# Antibody Fv variants against the mRNA interferase HigB

The target was the mRNA interferase HigB from Halomonas ilicicola.

Target sequence: MRIIAIKNLRDFWNTHPDAKAPLEAWVEEARHATWKDAHDIKAKYRNASPVGNKRVVFNIKGNDYRLIVAIAYRFGAVYIKFIGTHKEYDKVDAATVEME

Starting Fv, numbered sequentially along each chain: VH: EVQLVESGGGLVQPGGSLRLSCAASGFTISEYKMHWVRQAPGKGLEWVAYIHLYLESISYADSVKGRFTISADTSKNTAYLQMNSLRAEDTAVYYCARKLGRNPYLAGMGYWGQGTLVTVSS VL: DIQMTQSPSSLSASVGDRVTITCRASQSIENYLAWYQQKPGKAPKLLIYSASSLQSGVPSRFSGSRSGTDFTLTISSLQPEDFATYYCQQGFGTRYTFGQGTKVEIK

Predicted complex (target, then binder):
Amino acid sequence: MRIIAIKNLRDFWNTHPDAKAPLEAWVEEARHATWKDAHDIKAKYRNASPVGNKRVVFNIKGNDYRLIVAIAYRFGAVYIKFIGTHKEYDKVDAATVEME
Amino acid sequence: EVQLVESGGGLVQPGGSLRLSCAASGFTISEYKMHWVRQAPGKGLEWVAYIHLYLESISYADSVKGRFTISADTSKNTAYLQMNSLRAEDTAVYYCARKLGRNPYLAGMGYWGQGTLVTVSS
Amino acid sequence: DIQMTQSPSSLSASVGDRVTITCRASQSIENYLAWYQQKPGKAPKLLIYSASSLQSGVPSRFSGSRSGTDFTLTISSLQPEDFATYYCQQGFGTRYTFGQGTKVEIK
Repeated sequence: MRIIAIKNLRDFWNTHPDAKAPLEAWVEEARHATWKDAHDIKAKYRNASPVGNKRVVFNIKGNDYRLIVAIAYRFGAVYIKFIGTHKEYDKVDAATVEME
Repeated sequence: EVQLVESGGGLVQPGGSLRLSCAASGFTISEYKMHWVRQAPGKGLEWVAYIHLYLESISYADSVKGRFTISADTSKNTAYLQMNSLRAEDTAVYYCARKLGRNPYLAGMGYWGQGTLVTVSS
Repeated sequence: DIQMTQSPSSLSASVGDRVTITCRASQSIENYLAWYQQKPGKAPKLLIYSASSLQSGVPSRFSGSRSGTDFTLTISSLQPEDFATYYCQQGFGTRYTFGQGTKVEIK
């Protein structure tokens, strides 16, 4: 998958150093993946939560962090929509939150 | 076989500039974190900078930030260190090093070049 | 940023001795620590990665361990070729730090 707005992950781990390696590991998996639907994602990420037709919520470093992406399956593209602590995630609407 | 070959070291006056090169072979430079590490004569190791081209991730030590620029050229499979406003305390052997593997949980620089000497002197 | 306090600064030991070198991090770095050996005029060589994993081709007399923010390199039976300077290095987050080094001399 082609990952769009990866800068948002870099900006986050610059201030959350314990998130760096877990997010880099997610990037490594996602960039080599050919996800065709949410079933393919859940085969590797059993705790991933699809939220609406376009978005998926991932757990990063157990329950410490949440990553929200929008996925254009037909185009093989993944858009970073949110990265934050579990506490910050509780304050956003996963279906509508935006980042750069 | 992984190889790293540094070049571009030499004698330069204070305030001058040099560009170091690290020619890589046996791997694709954009896939791995690449480091510059320096060692002043008779002193310990000091980390200088890293670049990960794919992640577009760059970091500098405070001692060189604003004066040094790390970069890489995928077409030449080469990393660079542009050193500007050089000072006597920048005198060191400069090593380029590659992270052990692509797995982010692996902590270590597994491959090193031979080093190139930079001398900053009047 | 994260300070790595390495001790001792130097030591002398006999062939066959058990040698222990320590590094203390100023904050948690999890397992993002490596140990290097450097001989005069040579580039550093990775010995231990991720705090406790032995690098390929490194003799099994070398081992690494962690207790909280304290990290230890152990040479179980010192050999003549182990005369070198040893460095720890943290790689937690985006900033990297080496310890000041430990010079090991063999009598």

Effects on binding were inferred from computed models of the complex, so neither structures nor outcomes were measured.

## CDR-H3 and the neighbouring loops

Trial 1 made the change heavy-chain Arg102→Phe in CDR-H3. The arginine had formed a salt bridge with the target's Glu28 while lying near the like-charged Arg31. The change was predicted to be severely damaging. The variant could not be placed reliably on the target, which suggested that pairing with Glu28 mattered more than relieving any repulsion from Arg31.

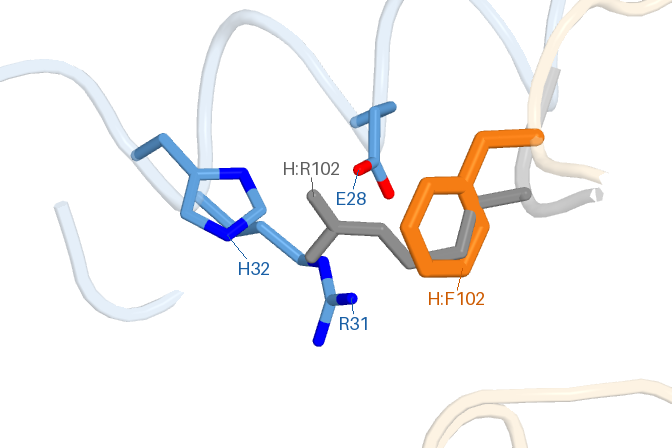
Heavy-chain Arg102→Phe is overlaid on the parent's pose near Glu28, Arg31 and His32, with the old side chain gray, the new one orange and target residues blue. Here and below, any dashes link polar atoms that lie close in one sampled model; the text counts only contacts that most of the models share.

Trial 2 combined heavy-chain Tyr54→His/Tyr105→Asn. Tyr54, in CDR-H2, had rested against the target's Ile6 and Arg31, and Tyr105, in CDR-H3, had covered Ala21, Pro22 and Ala25. This variant was expected to be a much weaker binder. No dependable binding mode emerged. Smaller, more polar side chains probably covered these largely nonpolar patches poorly, though the two changes could not be separated.

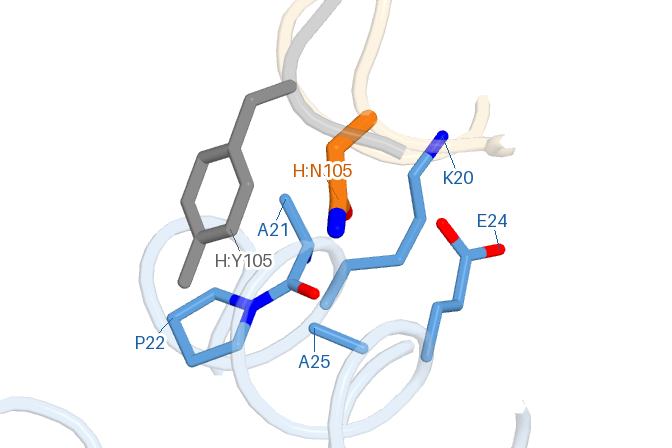
Heavy-chain Tyr105→Asn is overlaid on the parent's pose beside target residues Lys20, Ala21, Pro22, Glu24 and Ala25.

In trial 3, heavy-chain Pro104→Ala/light-chain Gly93→Val altered both CDR3 loops. The proline had sat against the target's Ala21, Glu24 and Ala25, and the glycine had made a backbone hydrogen bond to Lys20. The pair was predicted to be highly deleterious. The position of the Fv again became uncertain. Proline restricts a backbone and glycine permits unusual turns, so either replacement might have reshaped its loop.

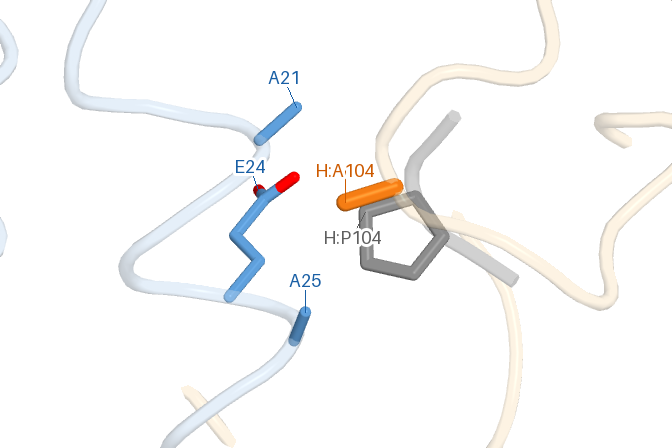
Heavy-chain Pro104→Ala is overlaid on the parent's pose next to the target's Ala21, Glu24 and Ala25.

## Around the target's Lys20

Trial 4 tested light-chain Tyr32→Phe/Thr94→Asn. Tyr32, in CDR-L1, had touched the target's Ala21, and Thr94, in CDR-L3, had leaned on Lys20. Together the changes were predicted to be advantageous, and the variant became the parent.

Phe32 kept the Ala21 contact, while Asn94 hydrogen-bonded to the target's Asn14 and Lys20. Heavy-chain Tyr50 also gained a hydrogen bond to Lys20, and light-chain Glu30 no longer lay near the like-charged Asp18, although heavy-chain Tyr105 lost touch with Ala25. Better polar pairing around Lys20 was a plausible cause, but neither change was tested alone.

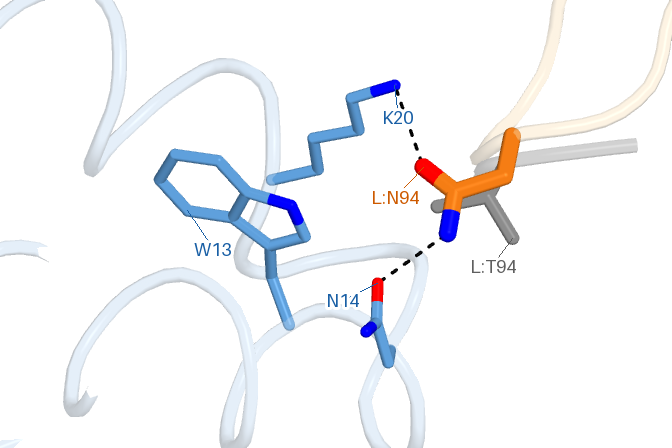
Light-chain Thr94→Asn is shown with the target's Trp13, Asn14 and Lys20.

Trial 5 introduced heavy-chain Lys33→Tyr in CDR-H1, where the lysine had sat close to the target's equally positive Lys20. The change was predicted to strengthen binding, and it joined light-chain Phe32 and Asn94 in the new parent.

Tyr33 lay against the target's Glu24 and hydrogen-bonded to it. Elsewhere, heavy-chain Ser57 reached Arg10, while Leu55 lost its backbone hydrogen bond and Glu56 its salt bridge to that arginine. Light-chain Asn94 also lost its bond to Lys20. Replacing a repelled charge with a neutral partner for Glu24 apparently outweighed these losses.

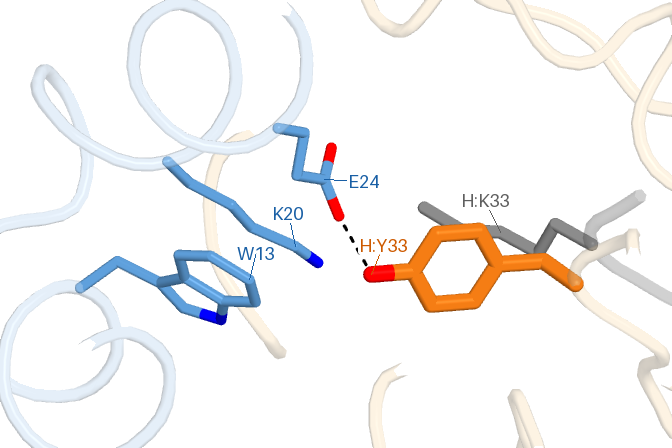
Heavy-chain Lys33→Tyr is shown among target residues Trp13, Lys20 and Glu24.

Trial 6 applied light-chain Phe92→Asp/Asn94→His in CDR-L3. Phe92 had covered the target's Pro17 and Asp18, whereas Asn94 by now only grazed Asn14 and Lys20. The combination was predicted to be very harmful. Asp92 made only marginal contact with Pro17, as did His94 with Asn14. Heavy-chain Tyr50 lost its bond to Lys20, and Tyr105 slipped off Pro22. Putting a carboxylate near Asp18 in place of an aromatic ring was a likely contributor.

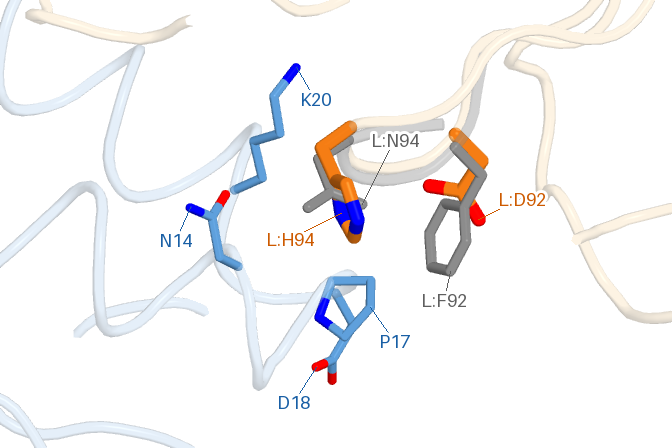
Light-chain Phe92→Asp/Asn94→His is shown with the target's Asn14, Pro17, Asp18 and Lys20.

## The face bearing Ile6, Glu28 and Arg31

In trial 7, CDR-H2 received heavy-chain Tyr54→Lys/Glu56→Tyr. Tyr54 had spanned the target's Ile6 and Arg31, and Glu56 had made a backbone hydrogen bond to Arg10. A far weaker binder was expected from this pair. Tyr56 kept the backbone bond and reached Ile6, but Lys54 brought a positive charge close to Arg31. Heavy-chain Ser57 left Arg10, and light-chain Glu30 again approached Asp18. Charge repulsion and the missing ring at position 54 may both have contributed.

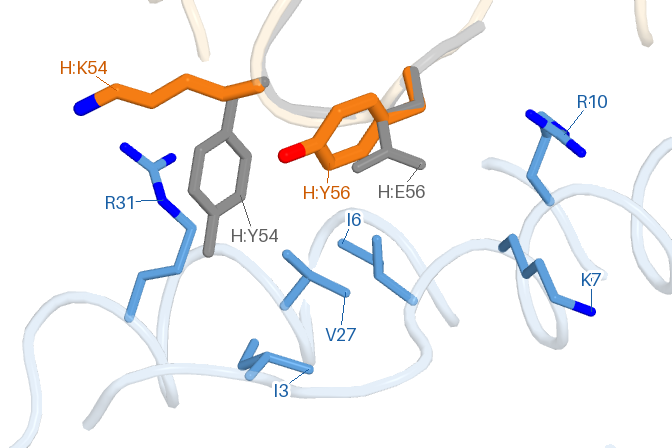
Heavy-chain Tyr54→Lys/Glu56→Tyr is shown with target residues Ile3, Ile6, Lys7, Arg10, Val27 and Arg31.

Trial 8 paired heavy-chain Tyr54→Gln/Arg102→Lys. The tyrosine had contacted the target's Ile6 and Arg31, and the arginine had lain along Glu28 in a salt bridge. These changes were predicted to weaken binding sharply. Gln54 made a backbone hydrogen bond with Arg31 but missed Ile6, Lys102 found no lasting partner, and heavy-chain Glu31 lost its salt bridge to Arg31. Positive charge at position 102 did not preserve the Glu28 pairing here, perhaps because lysine lacks arginine's reach and broad guanidinium group.

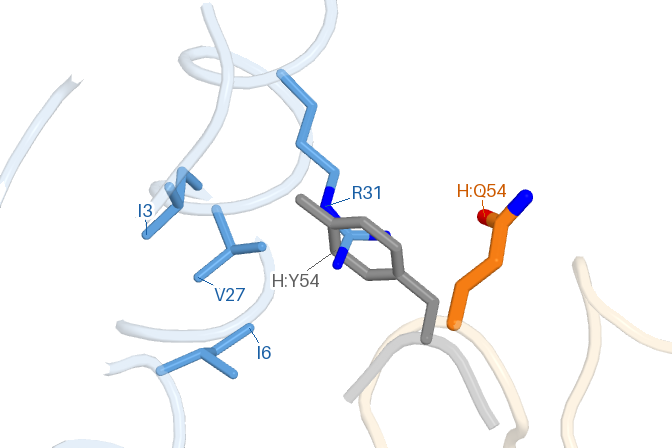
Heavy-chain Tyr54→Gln is shown beside the target's Ile3, Ile6, Val27 and Arg31.

Trial 9 made the changes heavy-chain Arg102→Gly/light-chain Phe92→Tyr, at the residues that had engaged the target's Glu28 and its Pro17 and Asp18, respectively. The result was predicted to be deleterious. Gly102 had no persistent target contact, whereas Tyr92 stayed on Pro17 and hydrogen-bonded to the Asp18 backbone. Heavy-chain Glu56 reached Ile6, but the bond from heavy-chain Tyr50 to Lys20 and the salt bridge from light-chain Glu30 to Lys61 disappeared. Given trial 1, losing the arginine was the likelier cause.

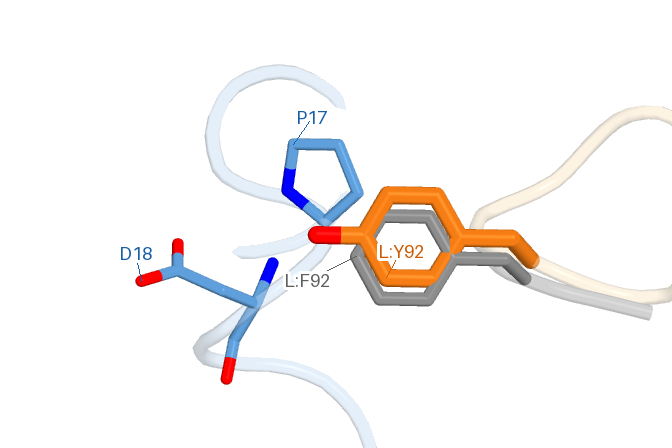
Light-chain Phe92→Tyr is shown against the target's Pro17 and Asp18.

## The helix surface around Glu24

Trial 10 tested heavy-chain Pro104→Val alone, at the CDR-H3 residue nestled against the target's Ala21, Glu24 and Ala25. It was predicted to be strongly damaging. Valine touched the same residues, and heavy-chain Glu56 even regained its salt bridge to Arg10, although Tyr105 lost Pro22. The contacts hardly explained so large an effect. Proline may have been holding the loop in a shape that suited the helix.

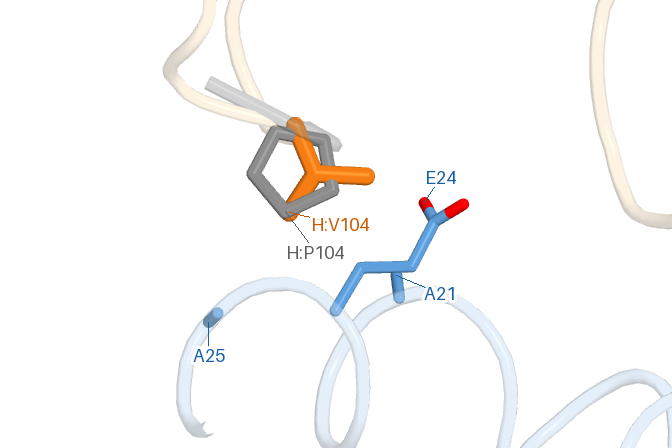
Heavy-chain Pro104→Val is shown with the target's Ala21, Glu24 and Ala25.

Trial 11 made the change heavy-chain Tyr33→Arg, replacing the ring that had rested on the target's Glu24 and hydrogen-bonded to it. This was predicted to be harmful. Arg33 formed a salt bridge with Glu24 but, like the original lysine, sat close to Lys20. New contacts from heavy-chain Leu55 to Val27 and light-chain Asn94 to Lys20 did not compensate. With opposite target charges side by side, this site seemed to suit a neutral hydrogen-bonding ring better than a cation.

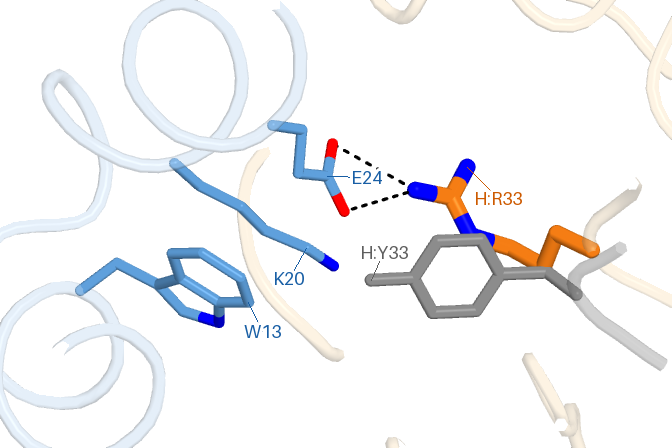
Heavy-chain Tyr33→Arg is shown among target residues Trp13, Lys20 and Glu24.

Trial 12 combined heavy-chain Tyr54→Pro/Pro104→Ile. Tyr54 had lain against the target's Ile6 and Arg31, and Pro104 against Ala21, Glu24 and Ala25. The variant was expected to be a considerably weaker binder. Pro54 retained only Arg31, and Ile104 missed Ala25. In the heavy chain, Leu55 picked up Ile6 and a backbone bond to Arg10, and Tyr33 bonded to Lys20, but Ser57 lost Arg10 and Tyr105 lost Pro22. That last loss echoed trial 10, consistent with a disturbed CDR-H3, though Pro54 could also have been costly.

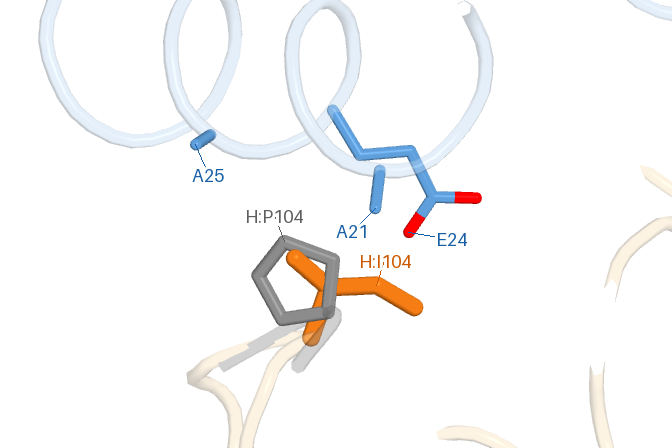
Heavy-chain Pro104→Ile is shown next to the target's Ala21, Glu24 and Ala25.

## The stretch from Arg10 to Lys20

Trial 13 introduced heavy-chain Ser57→Ala in CDR-H2, where the serine had touched the target's Arg10. The change was predicted to be neutral, and the parent was retained. Alanine made the same contact, suggesting that the hydroxyl contributed little.

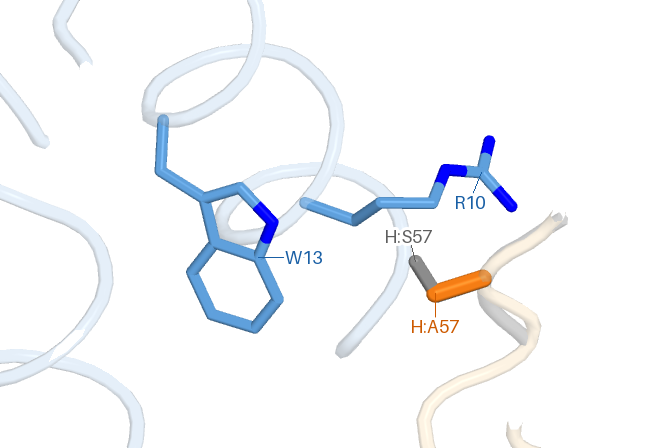
Heavy-chain Ser57→Ala is shown with the target's Arg10 and Trp13.

Trial 14 tested heavy-chain Ser57→Thr at the same contact with the target's Arg10. It was predicted to be tolerated without a clear gain, so serine stayed. Threonine also rested on Arg10, and the site appeared indifferent among these small side chains.

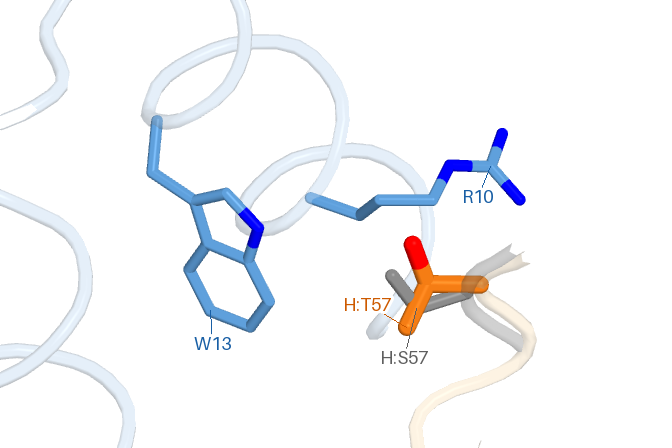
Heavy-chain Ser57→Thr is shown beside the target's Arg10 and Trp13.

Trial 15 made the change light-chain Gly93→Ile in CDR-L3, where the glycine had formed a backbone hydrogen bond to the target's Lys20. It was predicted to weaken binding greatly. Ile93 lost that bond and settled on Pro17, while light-chain Phe92 lost both Pro17 and Asp18. Heavy-chain Ser57 left Arg10, though Leu55 and Glu56 regained their bonds to it and light-chain Asn94 bonded to Lys20 again. A branched side chain probably distorted the turn and displaced Phe92, as valine might also have done in trial 3.

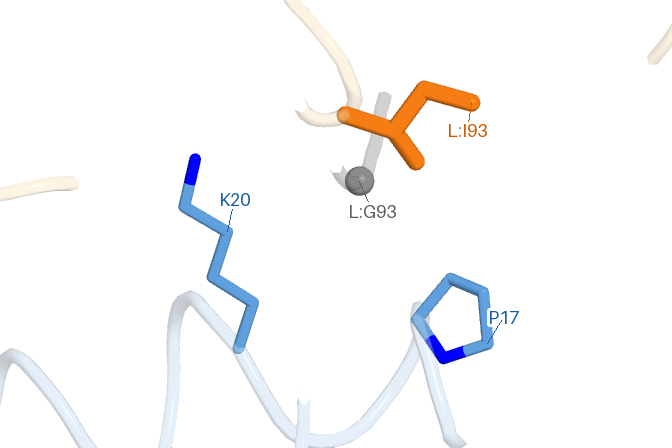
Light-chain Gly93→Ile is shown with the target's Pro17 and Lys20.

## The resulting complex

The best design was the parent from trial 5, carrying heavy-chain Lys33→Tyr and light-chain Tyr32→Phe/Thr94→Asn. Its interface was modelled with confidence, and it was expected to be a much stronger binder than the starting Fv.

Final sequence: VH: EVQLVESGGGLVQPGGSLRLSCAASGFTISEYYMHWVRQAPGKGLEWVAYIHLYLESISYADSVKGRFTISADTSKNTAYLQMNSLRAEDTAVYYCARKLGRNPYLAGMGYWGQGTLVTVSS VL: DIQMTQSPSSLSASVGDRVTITCRASQSIENFLAWYQQKPGKAPKLLIYSASSLQSGVPSRFSGSRSGTDFTLTISSLQPEDFATYYCQQGFGNRYTFGQGTKVEIK

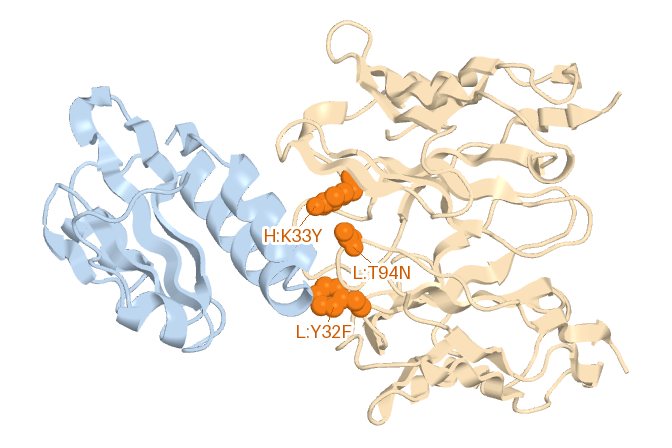
The whole final complex is shown with the target pale blue, the binder pale orange and the side chains that differ from the start as orange spheres.

## What HigB wants from a binder

The predictions favored heavy-chain Arg102 opposite the target's Glu28, Pro104 against Ala21, Glu24 and Ala25, and Tyr33 as a neutral partner for Glu24. In the light chain, they favored Gly93 for its backbone bond to Lys20. Each preference was supported by a single-change trial.

Paired changes gave less direct support for aromatic rings at heavy-chain Tyr54 over Ile6 and Arg31, heavy-chain Tyr105 over Ala21 and Pro22, and light-chain Phe92 over Pro17 and Asp18. Light-chain Phe32 and Asn94 were favored as a pair. Salt bridges from heavy-chain Glu31 to Arg31 and light-chain Glu30 to Lys61 were present but never tested directly, and heavy-chain position 57 accepted serine, alanine or threonine.

The models argued against positive charge at heavy-chain position 33 and, less certainly, at heavy-chain position 54, and against an acid facing the target's Asp18. They also disfavored replacing the proline and glycine of the CDR3 loops, even with side chains that kept or added nonpolar contacts.